The binder covers a surface of its target, an ArsR-type helix-turn-helix protein from Actinomycetes, that spans a helix and the neighbouring strands, with a short loop at one edge. All structures and effects on binding described here come from prediction, not from experiment.

Target sequence: MTTTTAPNAPSASAPSATTTTACCGITTPGGLTREQAETNATLLKAVADPVRLRLLSIIRDSEGGEACVCDLTPAVGLAQPTVSHHLKVLTEAGLIEREKRGTWAWFRVVPSRLEDVRSIFA

Starting binder sequence: DERFDELMDEYEEEFWDEIKNDPKLRKYYKKLRKILKKVKEVPPEIIIKEIEELFKEAWKEIGGEYGPIIMNMEFYAFMIFWELLDQ

Co-folded model of the target and the binder:
């Protein structure tokens, strides 16, 4: 239990206490909220696929963290319908973003969203 | 219906410069629209095959000059297909 010497400052460190007291002395349950668990599960489901992991790694490792669809499709060696599906799933999860540049679709990783995945178990 | 019209408007806007300047690309856009209108009415694998055959035909007819645009048009067609299927 960490004791602060500051007089009763309003602090967002309430969960750091082993016991967080409401007005009636009831301990607030720890762990993820329902909403946090649902959000984390959605993110994890989006990355839990070998093709999507490969697509993410290729885009991330490309210069500037972005790649053209013209390079992605041959890199994974799959048909257009399959690649389009997986890129849609990653986009809906916020893990990549699409941008049209001329006639080509470009995808880039969203670093803060990748950090969200990493931090689920941090 | 309403979602279908929205998605096909986005598709047309995405490729407007190409479609407006080439009657052959406009022909394939119109055929694609008819195929995508059948999403949820027939099994998805039939729609996938029809889209693949449509763009295979486009590639044969104009792929030498328009290969990159045909590839991107097919990619977007499948993105719309998956969006319609999820509705």

The helical part of the site runs from the target's Gln80 to Glu92, while the strands and loop supply Arg98, Lys100, Thr103, Trp104 and Phe107. The binder, an 87-residue helical protein, faces them mainly with its third helix, helped by its first. Each candidate is built from the running best and compared with it, beginning with the starting binder.

## Candidate 1

With tyrosine in place of Phe15 and isoleucine in place of Met79, the binder performs about the same in silico. Phe15 only grazes the target's Lys100, whereas the tyrosine lies against Thr103 and hydrogen-bonds to its backbone. Ile79 settles against the target's Ser84, which the methionine merely brushes. The binder's Glu83 loses its salt bridge to Lys88, so gains and losses may cancel. Neither change is kept.

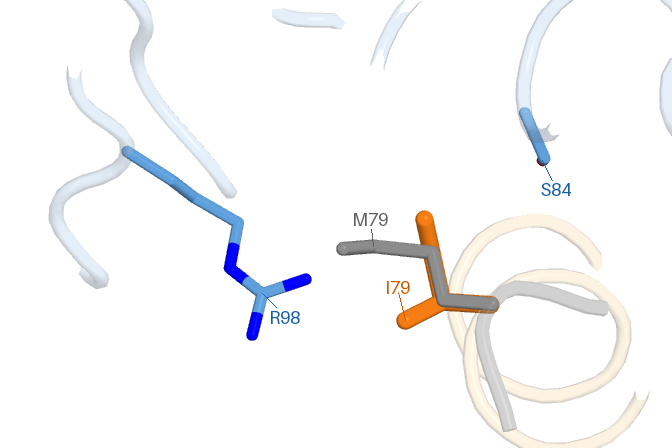
Isoleucine in place of Met79 near the target's Ser84 and Arg98, with the old side chain gray, the new one orange and target residues blue. Here and below, any dashes link polar atoms that lie close in one sampled model; the text counts only contacts that most of the models share.

## Candidate 2

Valine in place of Asn72, leucine in place of Glu74 and glutamine in place of Glu83 give a binder that underperforms in silico. It has no reliable modelled position on the target, so only the old contacts offer clues. Valine's side chain cannot reproduce the hydrogen bond from Asn72 to the target's Thr103 backbone, and neutral glutamine cannot form the salt bridge to Lys88. Glu74 has little contact to lose. The changes cannot be judged separately, and all are dropped.

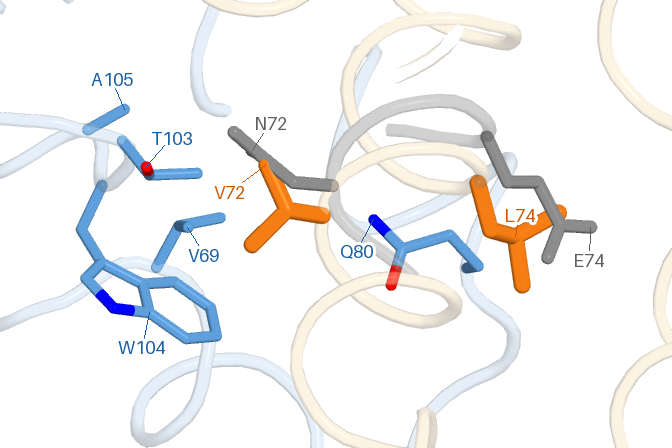
Valine in place of Asn72 and leucine in place of Glu74, with the target's Val69, Gln80, Thr103 and Trp104.

## Candidate 3

This candidate has glutamate in place of Pro68, serine in place of Tyr76 and glutamate in place of Met79, and is predicted to bind more tightly. Glu68 keeps the proline's contact with the target's Trp104 and adds a hydrogen bond. Ser76 hydrogen-bonds to the target's Arg98, where the tyrosine simply rested against it, and Glu79 turns a faint contact with that arginine into a salt bridge.

Polar partners plausibly suit the arginine's charged tip better than the old, largely nonpolar side chains, though no single change can take the credit. All three enter the running best.

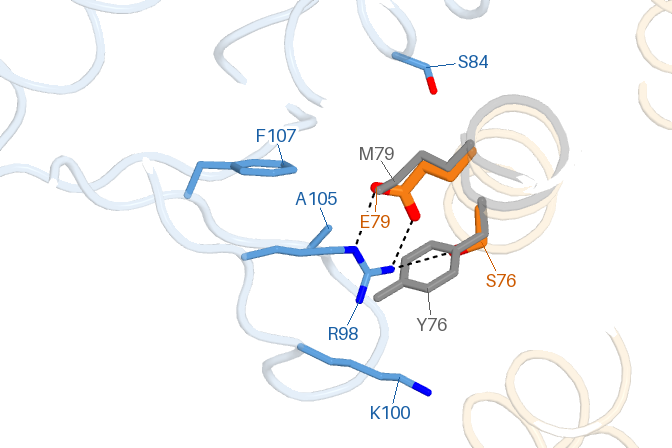
Glutamate in place of Met79 and serine in place of Tyr76, with the target's Ser84, Arg98 and Lys100.

## Candidate 4

Aspartate in place of Glu14, on its own, underperforms by a wide margin in silico. The binder's Glu14 forms a salt bridge with the target's Arg98, lies along Lys100 and makes a backbone hydrogen bond with it. The variant cannot be placed with confidence. Aspartate has the same charge but is one carbon shorter, which suggests that reach matters here. Glu14 stays.

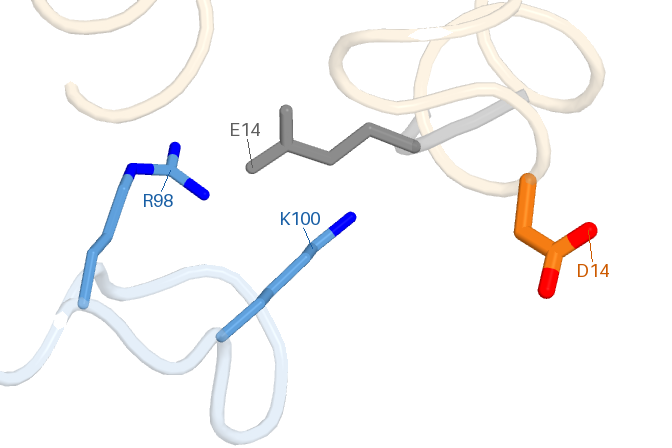
Aspartate in place of Glu14, laid onto the earlier design's pose beside the target's Arg98 and Lys100.

## Candidate 5

Combining aspartate in place of Glu14 with proline in place of Phe78 yields a binder predicted to bind far more weakly, again without a dependable pose. Phe78 normally covers the target's Gln80 and Pro81. Proline removes that ring and tends to distort a helix, but the aspartate is already damaging alone, so the proline's share is unknown. Both are discarded.

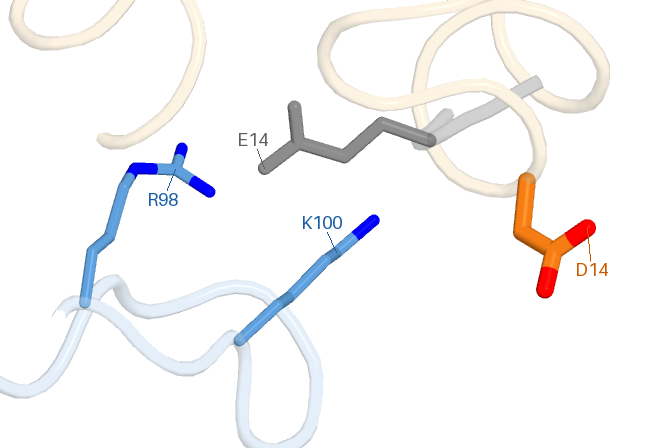
Aspartate in place of Glu14 in this candidate, overlaid on the earlier design's pose with the target's Arg98 and Lys100.

## Candidate 6

With methionine in place of Phe15, phenylalanine in place of Glu79 and tyrosine in place of Trp82, the design underperforms badly in silico. No trustworthy complex emerges. Phenylalanine cannot keep the salt bridge to the target's Arg98. Tyrosine is a smaller substitute for Trp82, which spreads over the target's Ser84, His85 and Lys88 and hydrogen-bonds to the Pro81 backbone. Either loss could matter, while Phe15 makes only light contact. The running best stands.

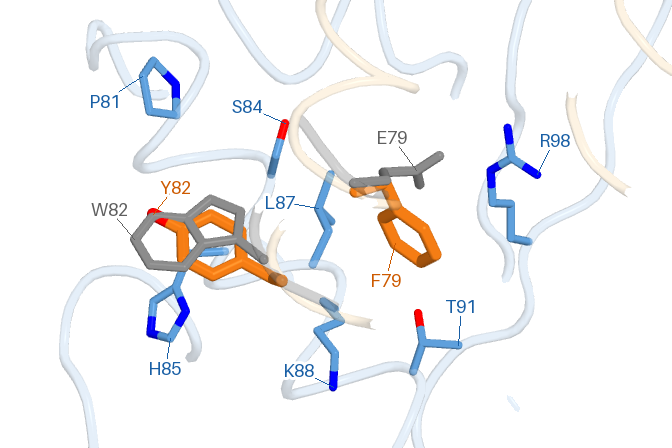
Phenylalanine in place of Glu79 and tyrosine in place of Trp82, with the target's Pro81, Ser84, His85, Lys88 and Arg98.

## Candidate 7

Lysine in place of Glu18, aspartate in place of Glu74 and alanine in place of Glu79 together lead to weaker predicted binding. Lys18 gives up a faint contact with the target's Thr103, and Asp74 sits more closely against Gln80. Ala79 retains a backbone hydrogen bond with Ser84 but no longer reaches Arg98, and the binder's Glu14 loses its own salt bridge there. Leaving the target's arginine without these partners is a likely cause, though not an isolated one. None of the changes is retained.

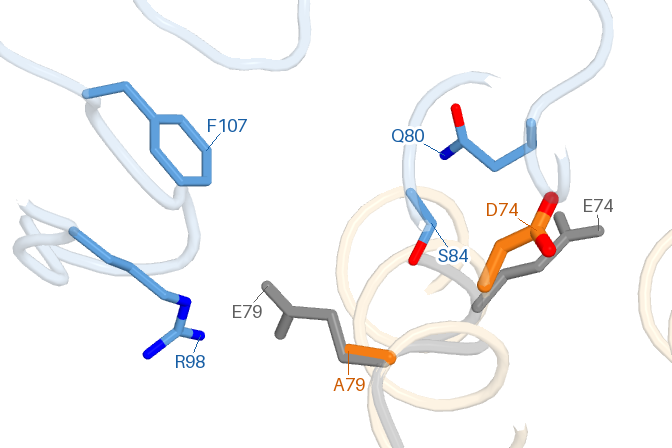
Alanine in place of Glu79 and aspartate in place of Glu74, with the target's Gln80, Ser84 and Arg98.

## Candidate 8

A single change, proline in place of Phe75, is predicted to weaken binding greatly. Phe75 sits in a largely hydrophobic pocket formed by the target's Val69, Ser84, Leu87, Ala105 and Phe107, and makes a backbone hydrogen bond with Gln80. The variant's placement is uncertain. Proline probably fits this pocket poorly and, lacking a backbone NH, may also disturb the binder's helix. Phe75 stays.

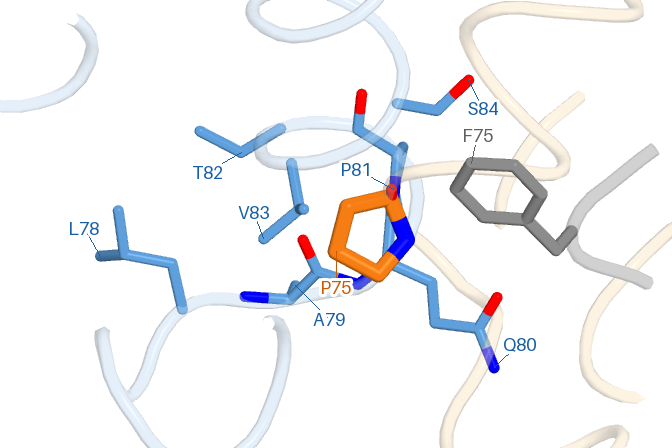
Proline in place of Phe75, laid onto the earlier design's pose near the target's Gln80, Pro81, Val83 and Ser84.

## Candidate 9

Tryptophan in place of Glu83 leaves predicted binding essentially level. The glutamate forms a salt bridge with the target's Lys88 but also lies near the like-charged Glu92. Tryptophan still leans on the lysine and removes both the attraction and the repulsion, which may roughly offset each other. The change is not adopted.

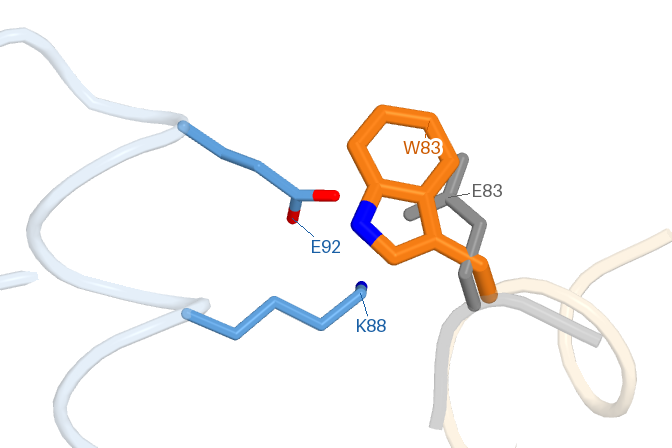
Tryptophan in place of Glu83, with the target's Lys88 and Glu92.

## Candidate 10

The binder with valine in place of Asn72 and histidine in place of Asp86 heavily underperforms in silico, and its position on the target is unresolved. In the running best, Asn72 hydrogen-bonds to the target's Thr103, including its backbone, and Asp86 forms a salt bridge with Lys88. The replacements are poorly equipped for either job. Both candidates carrying Val72 fare worse, but each includes other changes, so the valine is only a suspect. Neither change is kept.

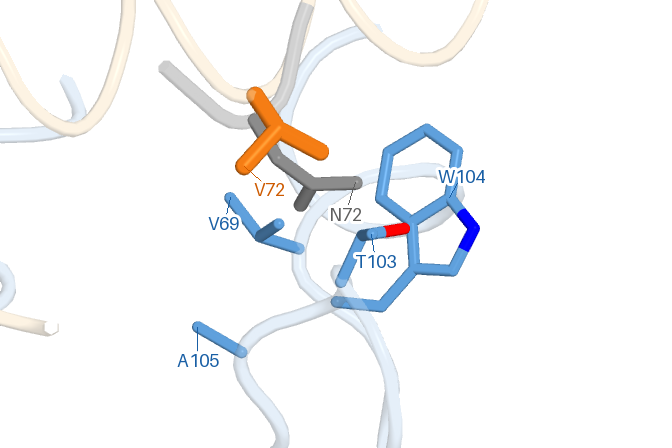
Valine in place of Asn72, with the target's Val69, Thr103, Trp104 and Ala105.

## Candidate 11

Histidine in place of Glu68, together with glutamine in place of Glu74, outperforms the running best in silico. His68 remains against the target's Trp104 but gives up the glutamate's hydrogen bond, and the binder's Met71 loses touch with that tryptophan. Gln74 rests on the target's Gln80, which Glu74 only skims.

An imidazole ring may suit the flat face of a tryptophan, and a neutral amide may sit comfortably beside another. The contacts do not clearly account for the gain, however. Both changes are carried forward.

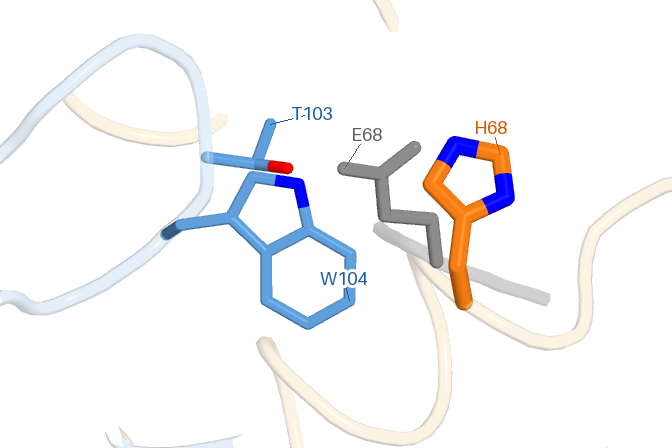
Histidine in place of Glu68, with the target's Thr103 and Trp104.

## Candidate 12

With tryptophan in place of Phe75, the design is predicted to bind much more weakly, and no credible bound arrangement is found. The phenylalanine nestles among the target's Val69, Ser84, Leu87 and Phe107. Tryptophan is also aromatic, but its double ring is bulkier. Taken with the proline result, this suggests a pocket that selects for size and shape as well as hydrophobicity. Phe75 is retained.

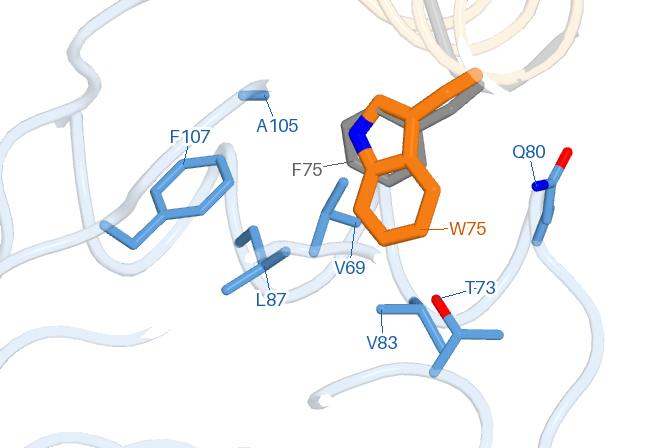
Tryptophan in place of Phe75, laid onto the earlier design's pose among the target's Val69, Val83, Leu87 and Phe107.

## Candidate 13

Glutamate in place of Asn72 and glutamine in place of Phe78 cause a large drop in predicted binding. The pose is too uncertain to read. Glutamate is longer than asparagine and cannot donate a side-chain hydrogen bond to the target's Thr103 backbone. Glutamine removes the aromatic cover over the target's Gln80 and Pro81. Either could be responsible, and both are dropped.

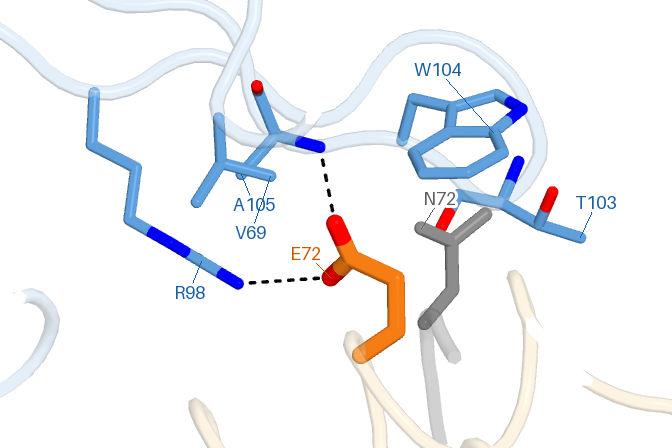
Glutamate in place of Asn72, with the target's Arg98, Thr103 and Trp104.

## Candidate 14

Phenylalanine in place of Glu83 underperforms in silico. In the current running best, the glutamate's only notable feature is its nearness to the target's Glu92. Phenylalanine removes that like-charge pairing but hardly reaches Lys88, while the binder's Met71 and Glu79 regain contacts elsewhere. These contacts do not explain the decline. Neither aromatic tried here brings a gain, and Glu83 stays.

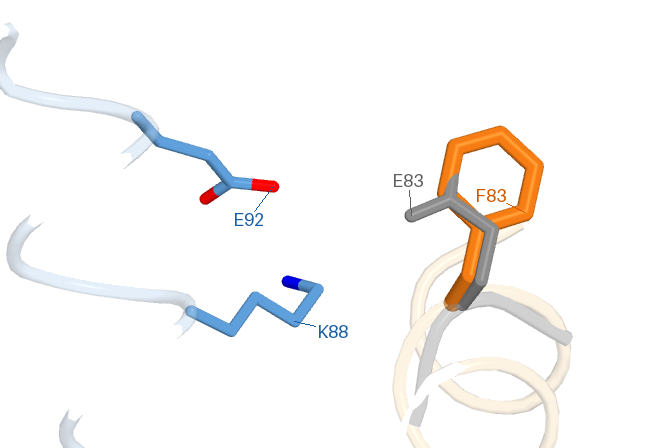
Phenylalanine in place of Glu83, with the target's Lys88 and Glu92.

## Candidate 15

Carrying tryptophan in place of Glu13, glutamine in place of Glu14 and aspartate in place of Ser76, this candidate is predicted to bind more weakly. The binder's position 13 has no lasting target contact before or after. Gln14 still lies along the target's Lys100 but loses the salt bridge to Arg98. Asp76 forms salt bridges with both, where the serine only brushed the arginine.

The new acid does not rescue the combination. With the earlier aspartate result, this hints that position 14 needs both the length and the charge of glutamate. The running best is unchanged.

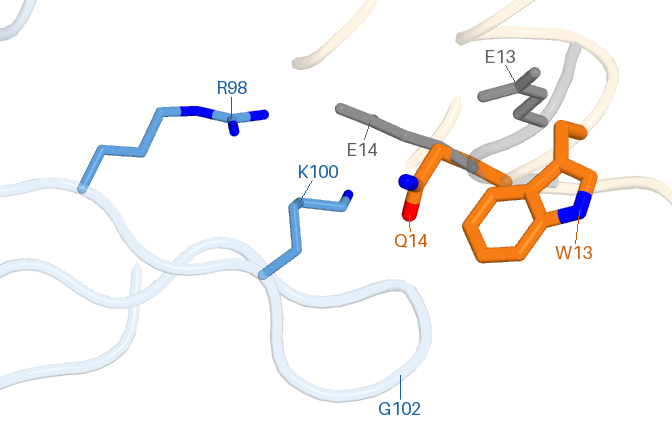
Glutamine in place of Glu14 and tryptophan in place of Glu13, with the target's Arg98, Lys100 and Gly102.

## Candidate 16

Serine in place of Asn72 outperforms the running best by a large margin in silico. It keeps the hydrogen bond to the target's Thr103 backbone and the contacts with Thr103 and Trp104, giving up the asparagine's additional hydrogen bond to the threonine. Elsewhere, the binder's Met71 returns to Trp104 and Phe75 now reaches the target's Val83.

A smaller side chain that can still donate a hydrogen bond may let the helix seat more snugly. That would also fit the poorer results of candidates with valine or glutamate here. Ser72 joins the running best.

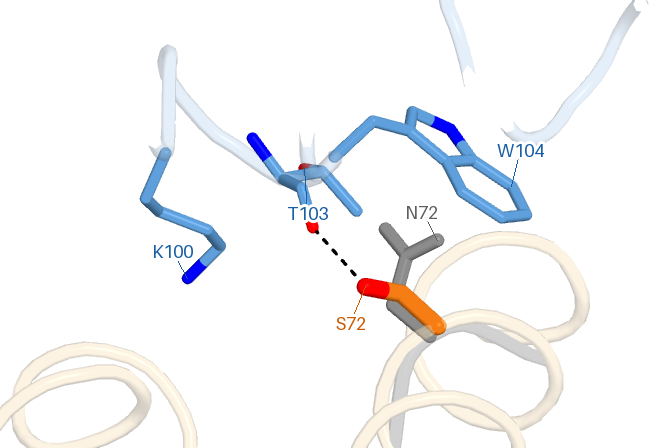
Serine in place of Asn72, with the target's Lys100, Thr103 and Trp104.

## Candidate 17

Leucine in place of Phe15 and leucine in place of Phe78 give far weaker predicted binding. Leu15 only grazes the target's Lys100, against which Phe15 now rests, while Leu78 still contacts Gln80 and Pro81. The binder's Met71 and Phe75 lose their backbone hydrogen bonds with Gln80, and Phe75 leaves Val83. One or both aromatic rings may therefore help hold the helix in position. Both phenylalanines stay.

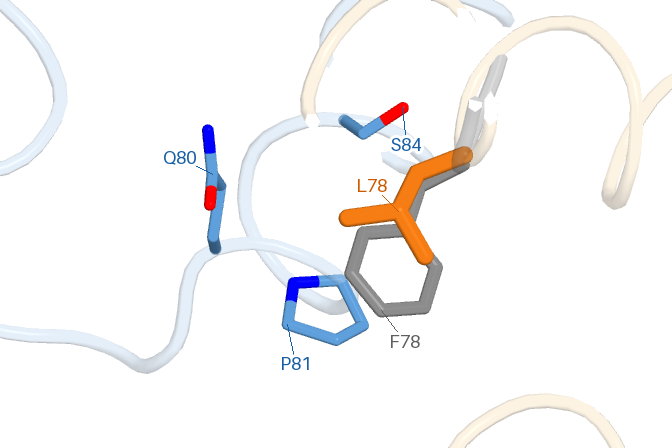
Leucine in place of Phe78, with the target's Gln80, Pro81 and Ser84.

## Candidate 18

Asparagine in place of His68 makes little difference in silico. The histidine lies against the target's Thr103 and Trp104, whereas asparagine only skims them, and the binder's Phe75 picks up contact with Gln80. Close contact at position 68 thus seems dispensable in this design. His68 is retained.

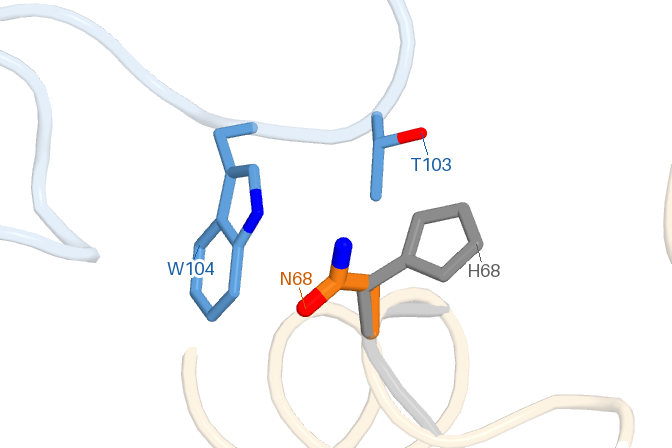
Asparagine in place of His68, with the target's Thr103 and Trp104.

## The overall best design

Candidate 16 is the best overall, with a confidently modelled interface and far tighter predicted binding than the starting binder. It differs from the start by His68, Ser72, Gln74, Ser76 and Glu79.

Final binder sequence: DERFDELMDEYEEEFWDEIKNDPKLRKYYKKLRKILKKVKEVPPEIIIKEIEELFKEAWKEIGGEYGHIIMSMQFSAFEIFWELLDQ

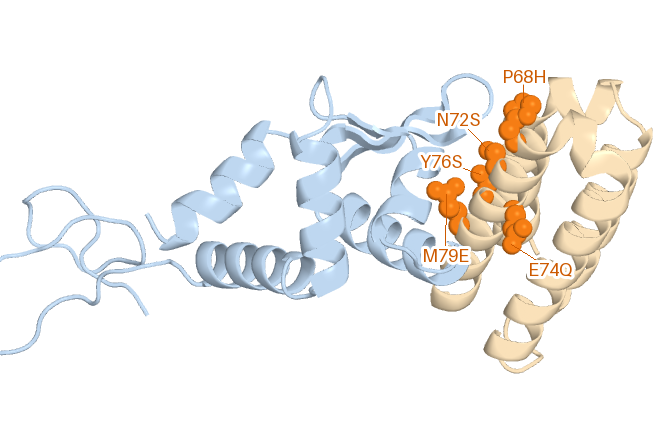
The whole final complex, with the target pale blue, the binder pale orange and side chains that differ from the start as orange spheres.

## What the target wants

The predictions favor phenylalanine at binder position 75, in the pocket lined by the target's Val69, Val83, Leu87 and Phe107. At position 72 they favor serine, small and able to hydrogen-bond to the target's Thr103 backbone. The target's Arg98 is best served by acidic partners, with a full-length glutamate at binder position 14 and, less certainly, another at 79. Each of the preferences at 14, 72 and 75 has support from a single change.

Evidence from combined changes also favors keeping the binder's Phe78 over the target's Gln80 and Pro81, Trp82 across the same helix, Phe15 against Lys100 and Asp86 paired with Lys88. Binder position 68 is more tolerant, and aromatics at 83 offer no predicted benefit. The changes to avoid are proline or tryptophan at 75 and a shorter acid at 14, and probably also valine or glutamate at 72 and anything that strips the target's Arg98 of its salt bridges.